The starting design is an 87-residue minibinder that lays its third and fourth helices against a helical face of the HCP-like protein from Rhizophagus irregularis.

Target sequence: MYTADLGHNKAQYNLALMYKDGEGVEKDYNKTFEFSKRSAEGKYYRGVLQLGICYYEGIGTSVNKQKGYELIQEAKILEKRRTK

Starting design: MISVEEFLEKSDFSPEVKEQARELLRRNYGDEISEHNLFVAEVAARYIARYFEATGKLPDLSKDPLLSNMASNPSALQKAIDALDDQ

Here is the predicted structure of the unmutated complex.
């Protein structure tokens, strides 16, 4: 079993943005949510933040503002722990 | 509800960023921020901080389209933060 690495989780985050904005692909908010979730499961802080945005705005999921707020708090912690 | 002053006092932003974030948040929310707006407030303050770090200047609150229409833009703010961080 292979553990996710930073490059993989960044790629999943980038895919989420491509589907959200329709960059080179047709917009697909379900894929936006799916890839945001995968990136967040790997604890990439931008992925966690994007998943929070998905819940906050209802992108590919039902609106859940409390979950969105919890995810931004987790993303803040992960961001402070990251090495640039 | 949390006051704008309490939100900023709990934050880890520099004094320059806090002063501009204070003006932005008071302009959009008055003296207090509802709990469901804390997400957008946090992302907007982070954008100001990263803009300042990247450019040495604070953004213009009246001309920056991300800040002049802040209440519905967490996705756009985060996209801009990512671009600044990747410079």
């Amino acid at each position: 079993m292979y553990t996710a690495d930073l490059g993989h989780n960044k790629a999943q985050y980038n895919l989420a943005l491509m589907y959200k904005d329709g960059e080179g692909v047709e917009k697909d908010y379900n894929k936006t949510f799916e890839f945001s979730k995968r990136s967040a499961e790997g604890k990439y802080y931008r992925g966690v933040l994007q998943l929070g945005i998905c819940y906050y705005e209802g992108i590919g999921t039902s609106v859940n503002k409390q979950k969105g707020y919890e995810l931004i708090q987790e993303a803040k912690i992960l961001e402070k722990r990251r090495t640039k | 509800m949390i006051s704008v002053e309490e939100f900023l006092e709990k934050s880890d932003f520099s004094p320059e960023v806090k002063e501009q974030a204070r003006e932005l948040l008071r302009r959009n929310y008055g003296d207090e921020i509802s709990e469901h707006n804390l997400f957008v407030a946090e992302v907007a303050a982070r954008y100001i901080a990263r803009y300042f770090e990247a450019t040495g200047k604070l953004p213009d609150l009246s001309k920056d389209p991300l800040l002049s229409n802040m209440a519905s833009n967490p996705s756009a703010l985060q996209k801009a933060i990512d671009a600044l961080d990747d410079q």

On helix 3, binder Phe39 nestles among the target's Gly52, Ile53, Tyr56, Gly68 and Ile72, flanked by binder Leu38 and Val40. Binder Glu42 pairs with target Lys76, and binder Arg46 and Arg50 with target Glu79. Helix 4 runs from Pro74, against the target's Tyr56 and Glu57, to an acidic end where Asp82, Asp85 and Asp86 surround the target's own Arg46.

All structures and effects on binding here are computed from a model of the interface, and none is measured.

## Trial 1: position 39

In terms of predicted binding, binder Phe39 to Met is neither a gain nor a loss relative to the starting design. Methionine reaches the target's Gly52, Ile53, Tyr56 and Ile72 but loses Gly68. A flexible hydrophobic chain can apparently stand in for the ring in this setting. Phe39 stays.

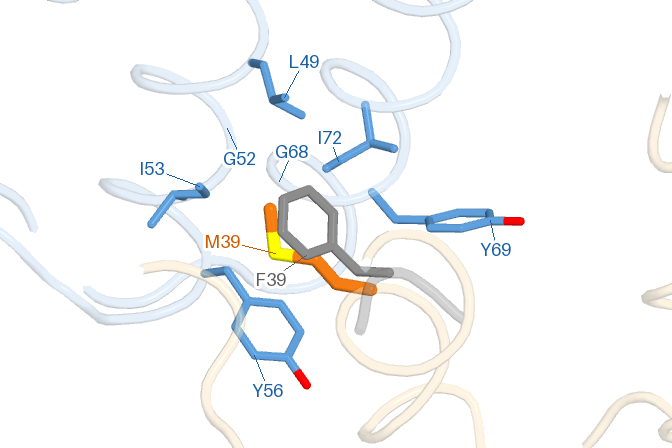
Binder Phe39 to Met among target Gly52, Ile53, Tyr56, Gly68 and Ile72, with the old side chain gray, the new one orange and target residues blue. These views use one predicted model apiece and draw its polar contacts as dashes; the text counts only contacts that most of the models share.

## Trial 2: position 38

For this binder, Leu38 to Glu is predicted to hinder binding. The leucine lies against target Tyr69, and with glutamate the model cannot place the binder reliably. A carboxylate is probably a poor cover for that aromatic surface, and Leu38 is retained.

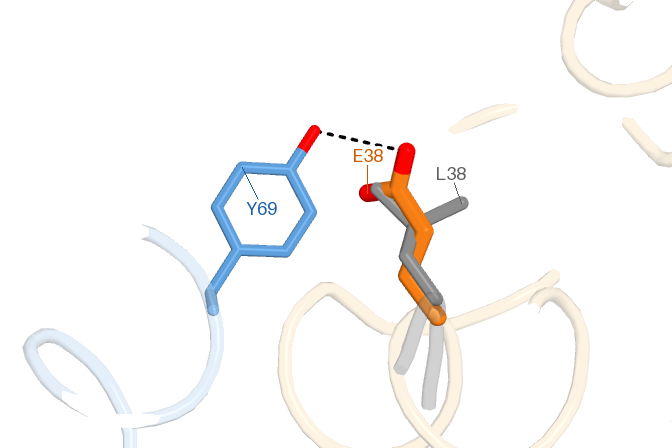
Binder Leu38 to Glu beside target Tyr69.

## Trial 3: positions 39, 75 and 79

Put simply, Phe39 to Tyr, Ser75 to Tyr and Lys79 to His together should make the binder stick less tightly, by the model's reckoning. They disturb the hydrophobic anchor, Ser75's hydrogen bond to target Glu57 and Lys79's salt bridge to target Asp21 all at once. No dependable complex emerges, so blame cannot be apportioned, and all three are dropped.

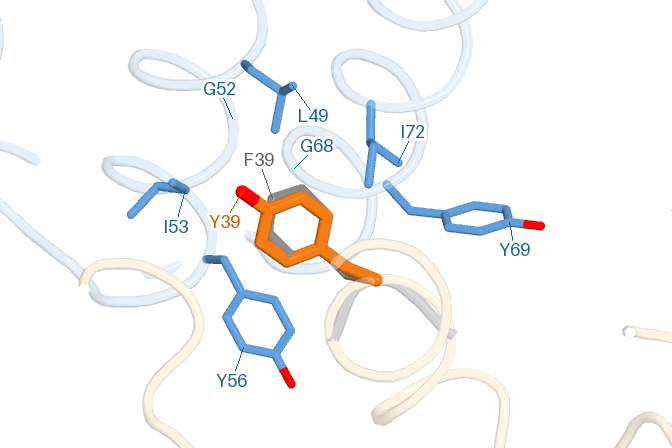
Binder Phe39 to Tyr, laid onto the earlier design's pose, among target Gly52, Ile53, Tyr56 and Ile72.

## Trial 4: positions 36 and 82

Predicted affinity for the variant with His36 to Gln and Asp82 to Glu goes up sharply. On helix 3, Gln36 keeps the backbone hydrogen bond to target Tyr56 but gives up the histidine's contact with target Lys65. On helix 4, Glu82 still hydrogen-bonds to target Tyr13 and now also rests against it, staying in touch with target Arg46 though without the salt bridge.

The extra methylene may fit this spot better, but the contacts hardly explain so large a gain, and neither mutation is tested alone. Both enter the running best.

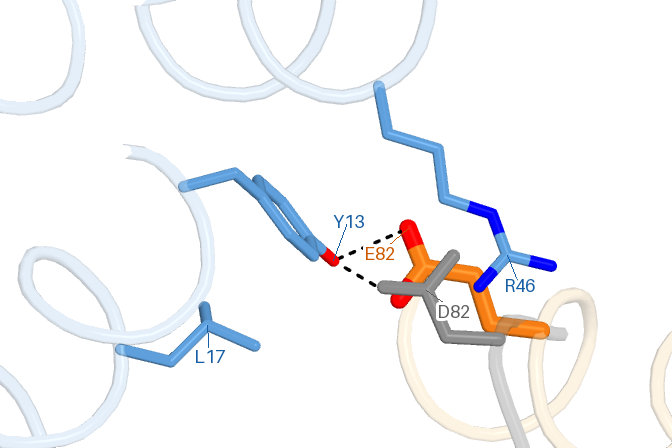
Binder Asp82 to Glu near target Tyr13, Leu17 and Arg46.

## Trial 5: positions 35 and 75

With Glu35 to Gln and Ser75 to Asp, the binder appears in the model to bind less tightly. Gln35 turns a glancing contact with target Gln66 into a hydrogen bond, while Asp75 trades the hydrogen bond to target Glu57 for a salt bridge with target Lys20. Binder Lys79 now also lies near Lys20, and that repulsion may offset the new pairings. Neither mutation is kept.

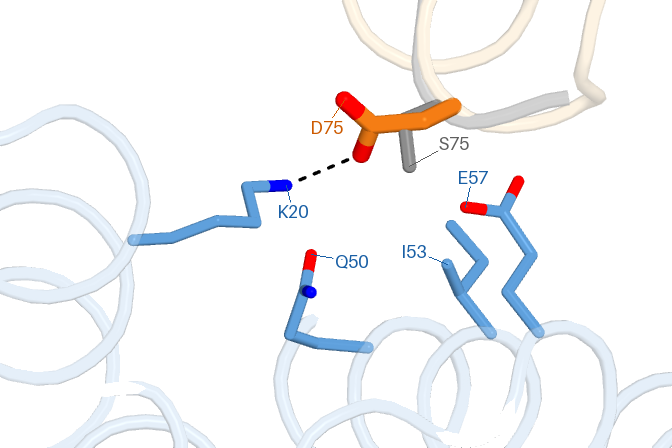
Binder Ser75 to Asp near target Lys20, Gln50, Ile53 and Glu57.

## Trial 6: positions 12 and 86

In terms of predicted binding, Asp12 to Glu with Asp86 to Glu is a large step backward from the running best. Asp12, in a binder loop, pairs with target Lys80, and Asp86 with target Arg46. The charges are conserved, yet the binder's placement becomes uncertain, so side-chain length may matter at one or both sites. The aspartates stay.

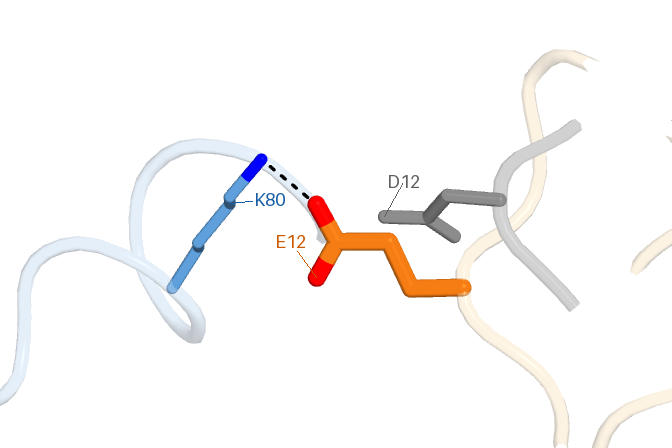
Binder Asp12 to Glu beside target Lys80.

## Trial 7: position 39

For the binder now carrying Gln36 and Glu82, Phe39 to Met is predicted to hinder binding severely. The ring here touches target Tyr69 as well as its original neighbors, and the methionine variant has no trustworthy pose. The same mutation was neutral in trial 1, so its tolerance depends on the background, perhaps because the improved interface relies more on the ring's shape. Phe39 remains.

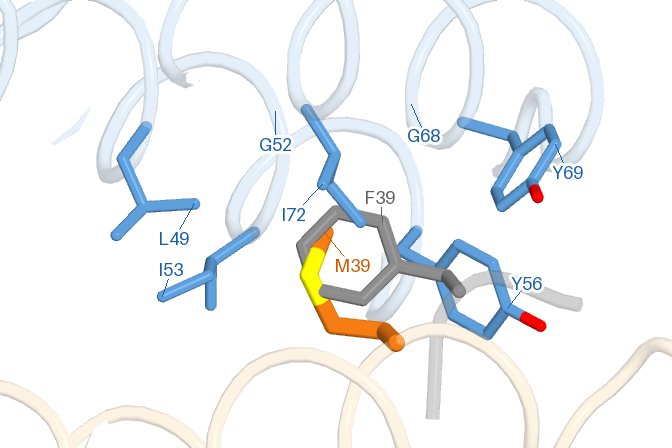
Binder Phe39 to Met among target Gly52, Ile53, Tyr56, Gly68, Tyr69 and Ile72.

## Trial 8: position 75

Put simply, Ser75 to Tyr is expected to make the binder stick more tightly. Serine offers only its hydrogen bond to target Glu57. Tyrosine gives that up to spread across the target's Leu17, Lys20, Asp21, Gln50 and Ile53, and hydrogen-bonds to Asp21. A broad ring with a polar tip seems well matched to this mixed surface.

Tyr75 joins the running best. Its poor showing in trial 3 probably reflects the accompanying mutations or the earlier background.

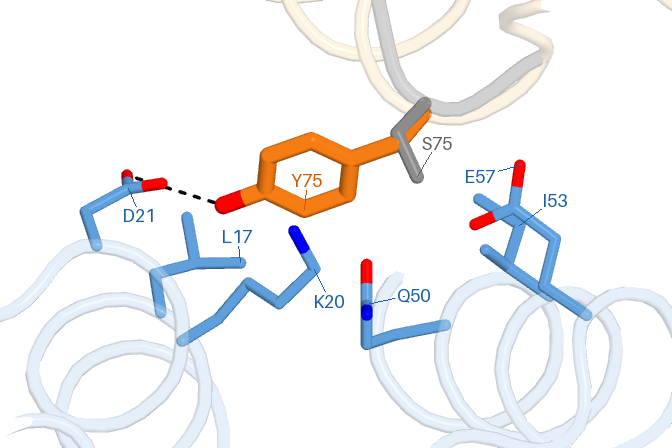
Binder Ser75 to Tyr among target Leu17, Lys20, Asp21, Gln50, Ile53 and Glu57.

## Trial 9: positions 39 and 86

Predicted affinity for the variant with Phe39 to Thr and Asp86 to Glu goes down steeply. The model finds no settled arrangement. Small, polar threonine would leave much of the anchor pocket empty, but Glu86 also alters the partner of target Arg46 and featured in trial 6, so either could be responsible. Both are discarded.

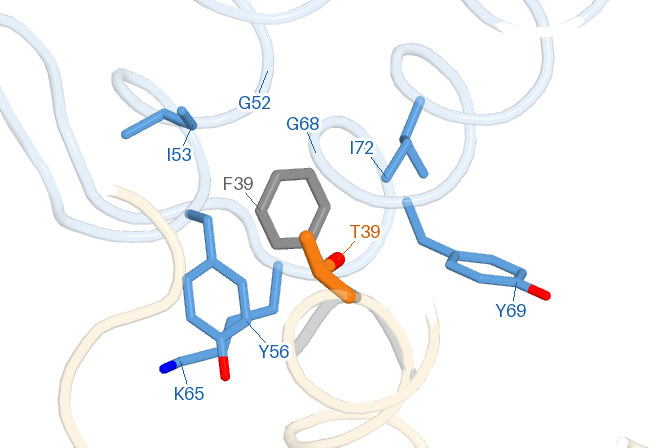
Binder Phe39 to Thr, laid onto the earlier design's pose, among target Gly52, Ile53, Tyr56 and Ile72.

## Trial 10: positions 39 and 75

With Phe39 to Ile and Tyr75 to Ser, the binder appears in the model to bind far less tightly. Its position on the target is no longer well defined. Reverting Tyr75 removes the cover over target Leu17 and Ile53, and branched isoleucine probably cannot reach as far as phenylalanine toward the target's glycines. Both rings stay.

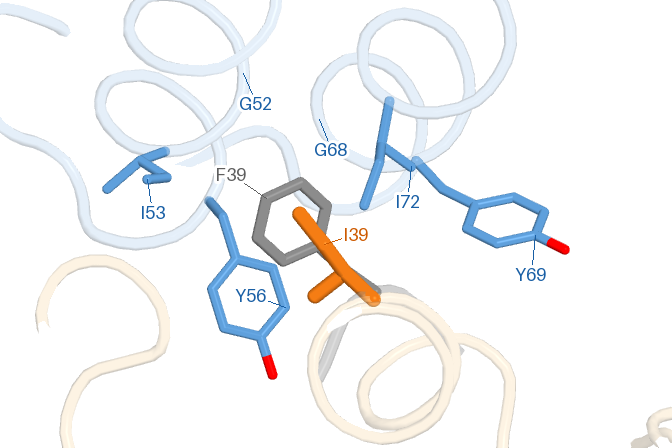
Binder Phe39 to Ile, laid onto the earlier design's pose, among target Gly52, Ile53, Tyr56 and Gly68.

## Trial 11: positions 85 and 86

In terms of predicted binding, Asp85 to Ser with Asp86 to His is a major step backward. In the running best, Asp85 sits near the like charge of target Glu79, while Asp86 pairs with target Arg46. Removing both acids leaves no credible pose, suggesting that charge complementarity with the arginine outweighs any relief from repulsion. The pair is rejected.

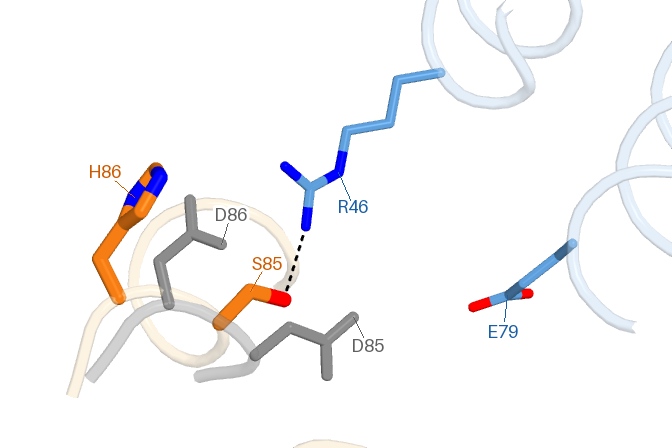
Binder Asp85 to Ser and Asp86 to His near target Arg46 and Glu79.

## Trial 12: position 85

For this binder, Asp85 to Glu is predicted to be binding-neutral. The longer side chain gains a hydrogen bond to target Tyr45 and a salt bridge to target Arg46, but remains close to target Glu79. The lingering repulsion or the cost of ordering a longer chain may cancel the benefit. The running best keeps Asp85.

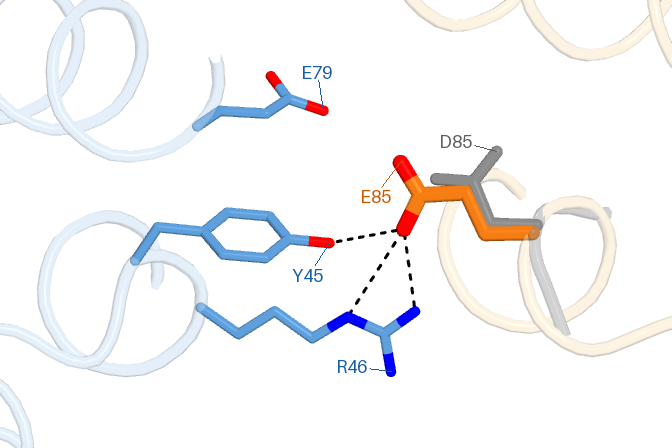
Binder Asp85 to Glu near target Tyr45, Arg46 and Glu79.

## Trial 13: positions 32, 81 and 85

Put simply, Glu32 to Asn, Ile81 to Tyr and Asp85 to Glu together are expected to make the binder stick more tightly. Loop position 32 makes no stable target contact before or after. Tyr81 hydrogen-bonds to target Glu79, where isoleucine had no consistent partner. Glu85 lies against target Tyr45, hydrogen-bonds to it and bridges the target's Arg46 and Arg82. Some like charges remain close: Glu85 to target Glu79, and now binder Arg50 to target Arg82.

Since Glu85 alone was neutral, Tyr81 may complete this polar network, though no variant isolates it or Asn32. All three are carried forward.

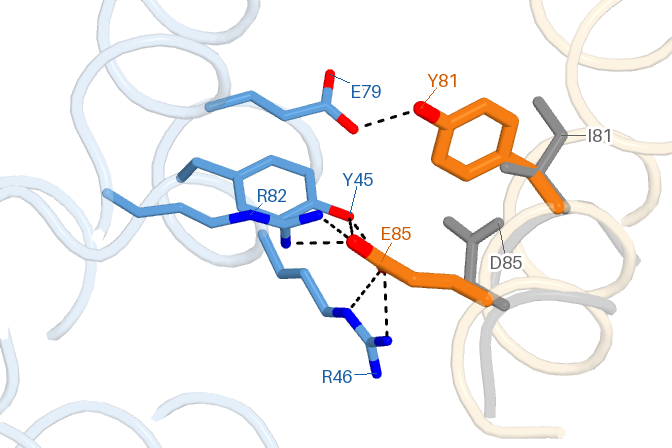
Binder Asp85 to Glu and Ile81 to Tyr near target Tyr45, Arg46, Glu79 and Arg82.

## Trial 14: position 85

Predicted affinity for the Glu85 to Phe variant falls sharply. Phenylalanine can supply neither the hydrogen bond to target Tyr45 nor the salt bridges to the target's Arg46 and Arg82, and the docking becomes unreliable. This site evidently suits an acid better than a hydrophobic ring, so Glu85 stays.

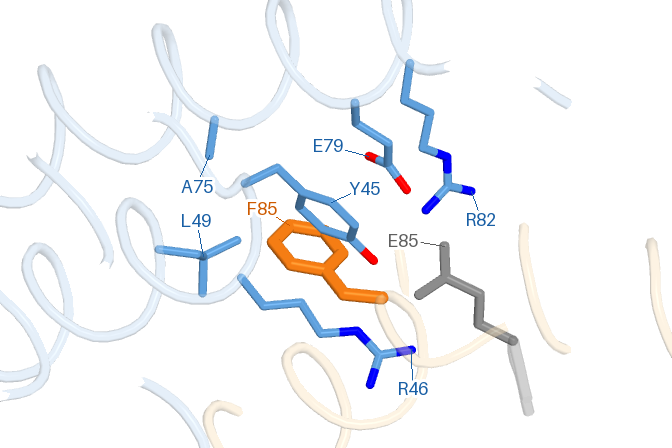
Binder Glu85 to Phe, laid onto the earlier design's pose, near target Tyr45, Arg46, Glu79 and Arg82.

## Trial 15: positions 37 and 74

With Asn37 to Asp and Pro74 to Leu, the binder appears in the model to bind less tightly. Position 37 still just grazes target Tyr56, Leu74 meets the target's Tyr56 and Glu57 as proline did, and binder Phe39 even adds target Leu49. These contacts do not explain the loss, though proline may help shape the start of helix 4. Neither mutation is adopted.

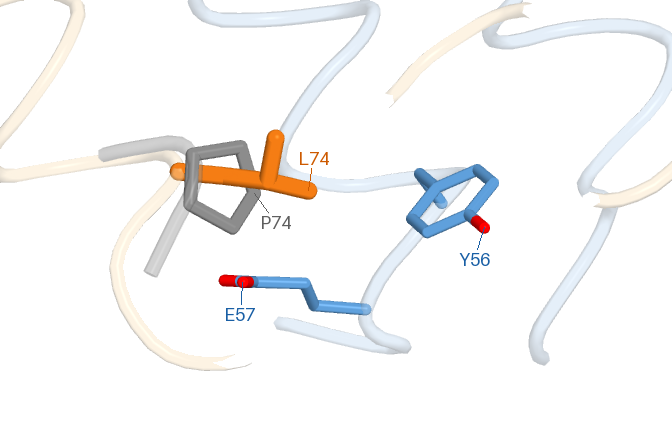
Binder Pro74 to Leu beside target Tyr56 and Glu57.

## Trial 16: position 39

In terms of predicted binding, Phe39 to Tyr is a large step backward from the running best. Only a hydroxyl is added, yet the model loses its grip on the pose. The pocket formed by the target's Gly52, Ile53, Tyr56, Gly68 and Ile72 probably has little room for it or no suitable hydrogen-bond partner. This may also account for trial 3, and Phe39 is kept.

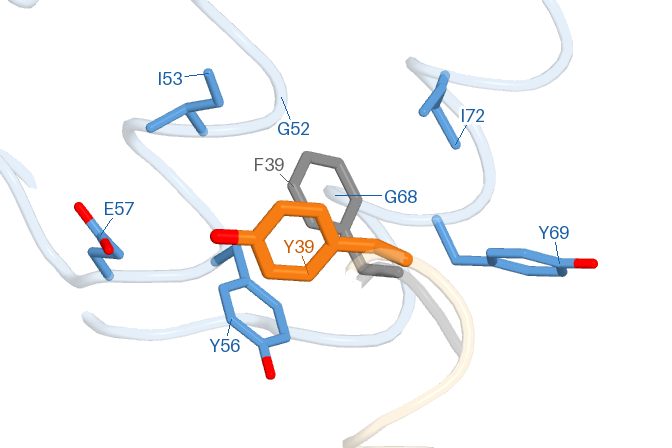
Binder Phe39 to Tyr, laid onto the earlier design's pose, among target Gly52, Ile53, Tyr56, Gly68 and Ile72.

## Trial 17: positions 5, 39 and 75

For this binder, Glu5 to Asp, Phe39 to Ile and Tyr75 to Glu together are predicted to hinder binding greatly. Glu5, on helix 1, has no regular target contact, so the two lost rings are the likelier cause. Glu75 would also put an acid near target Asp21. With no convincing complex the effects cannot be separated, and none of the mutations is kept.

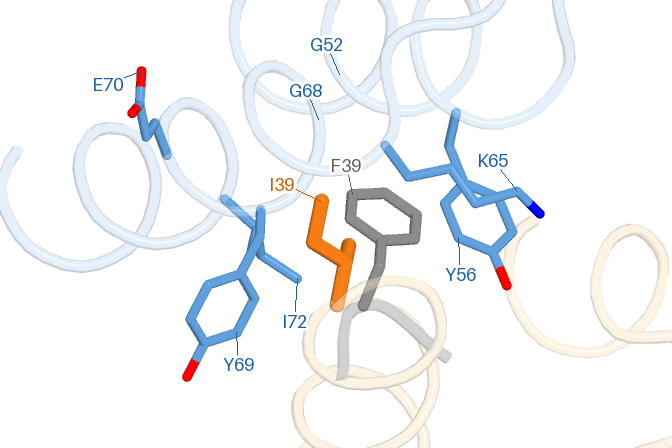
Binder Phe39 to Ile, laid onto the earlier design's pose, among target Gly52, Tyr56, Gly68 and Ile72.

## Trial 18: position 7

Put simply, Phe7 to Met is expected to make the binder stick much less tightly. This helix 1 residue only brushes target Tyr69, too light a contact to explain why the pose becomes doubtful. The ring may instead brace the binder's own fold. Phe7 stays.

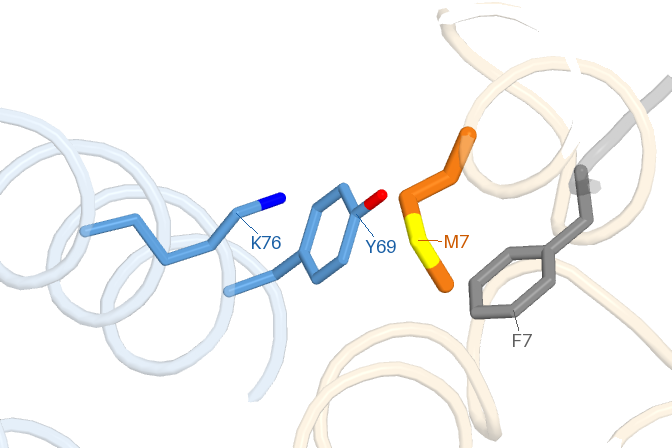
Binder Phe7 to Met, laid onto the earlier design's pose, near target Tyr69 and Lys76.

## Trial 19: positions 37 and 82

Predicted affinity for the variant with Asn37 to Phe and Glu82 to Gln drops a long way. Asn37 skims target Tyr56, while Glu82 hydrogen-bonds to target Tyr13 and lies along target Arg46. The variant cannot be positioned with any certainty. Added bulk at 37 or lost charge beside the arginine could each be the cause, and both mutations are set aside.

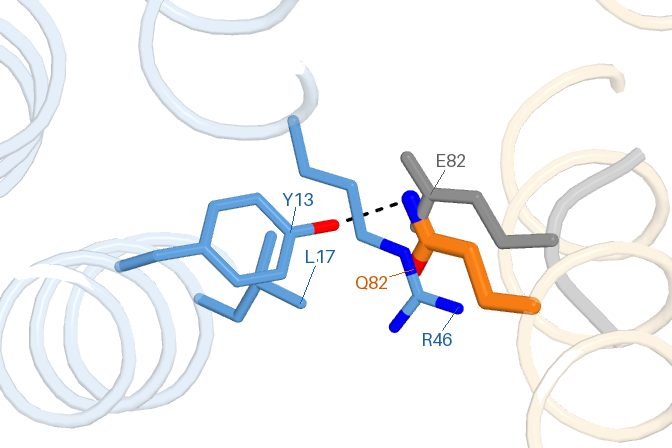
Binder Glu82 to Gln near target Tyr13, Leu17 and Arg46.

## The final design and what the target wants

The best design overall is that of trial 13, which adds Asn32, Gln36, Tyr75, Tyr81, Glu82 and Glu85 to the start. Its interface is confidently modelled, and its predicted binding is far better than the starting design's.

Final design: MISVEEFLEKSDFSPEVKEQARELLRRNYGDNISEQNLFVAEVAARYIARYFEATGKLPDLSKDPLLSNMASNPYALQKAYEALEDQ

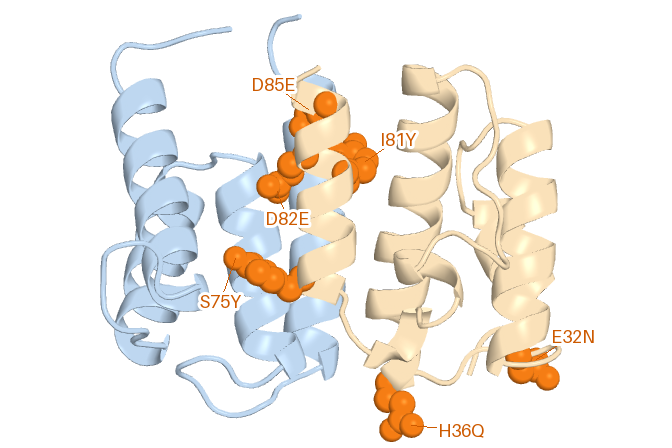
The whole final complex, with the target pale blue, the binder pale orange and side chains that differ from the start as orange spheres.

The predictions favor two aromatic anchors. Binder position 39 wants phenylalanine in the hydrophobic pocket around the target's Gly52, Ile53, Tyr56, Gly68 and Ile72, with Leu38 covering neighboring target Tyr69. Position 75 wants tyrosine, whose ring spans target Leu17 and Ile53 while its hydroxyl meets target Asp21.

Around the target's Arg46 they favor acids: binder Glu82, Glu85 and Asp86, with Glu82 also reaching target Tyr13 and Glu85 reaching target Tyr45 and Arg82. Gln36 and Tyr81 supply hydrogen bonds, though their support comes only from combined mutations. Salt bridges from binder Asp12, Glu42, Arg46, Arg50 and Lys79 complete the interface, without having been tested singly.

The predictions argue against replacing Phe39, even with tyrosine, against an acid at 38 or a hydrophobic ring at 85, and against stripping negative charge from the end of helix 4. They also favor keeping Phe7 despite its slight contact with the target, and suggest caution with Pro74 and Asp86, which were changed only in combinations that fared worse.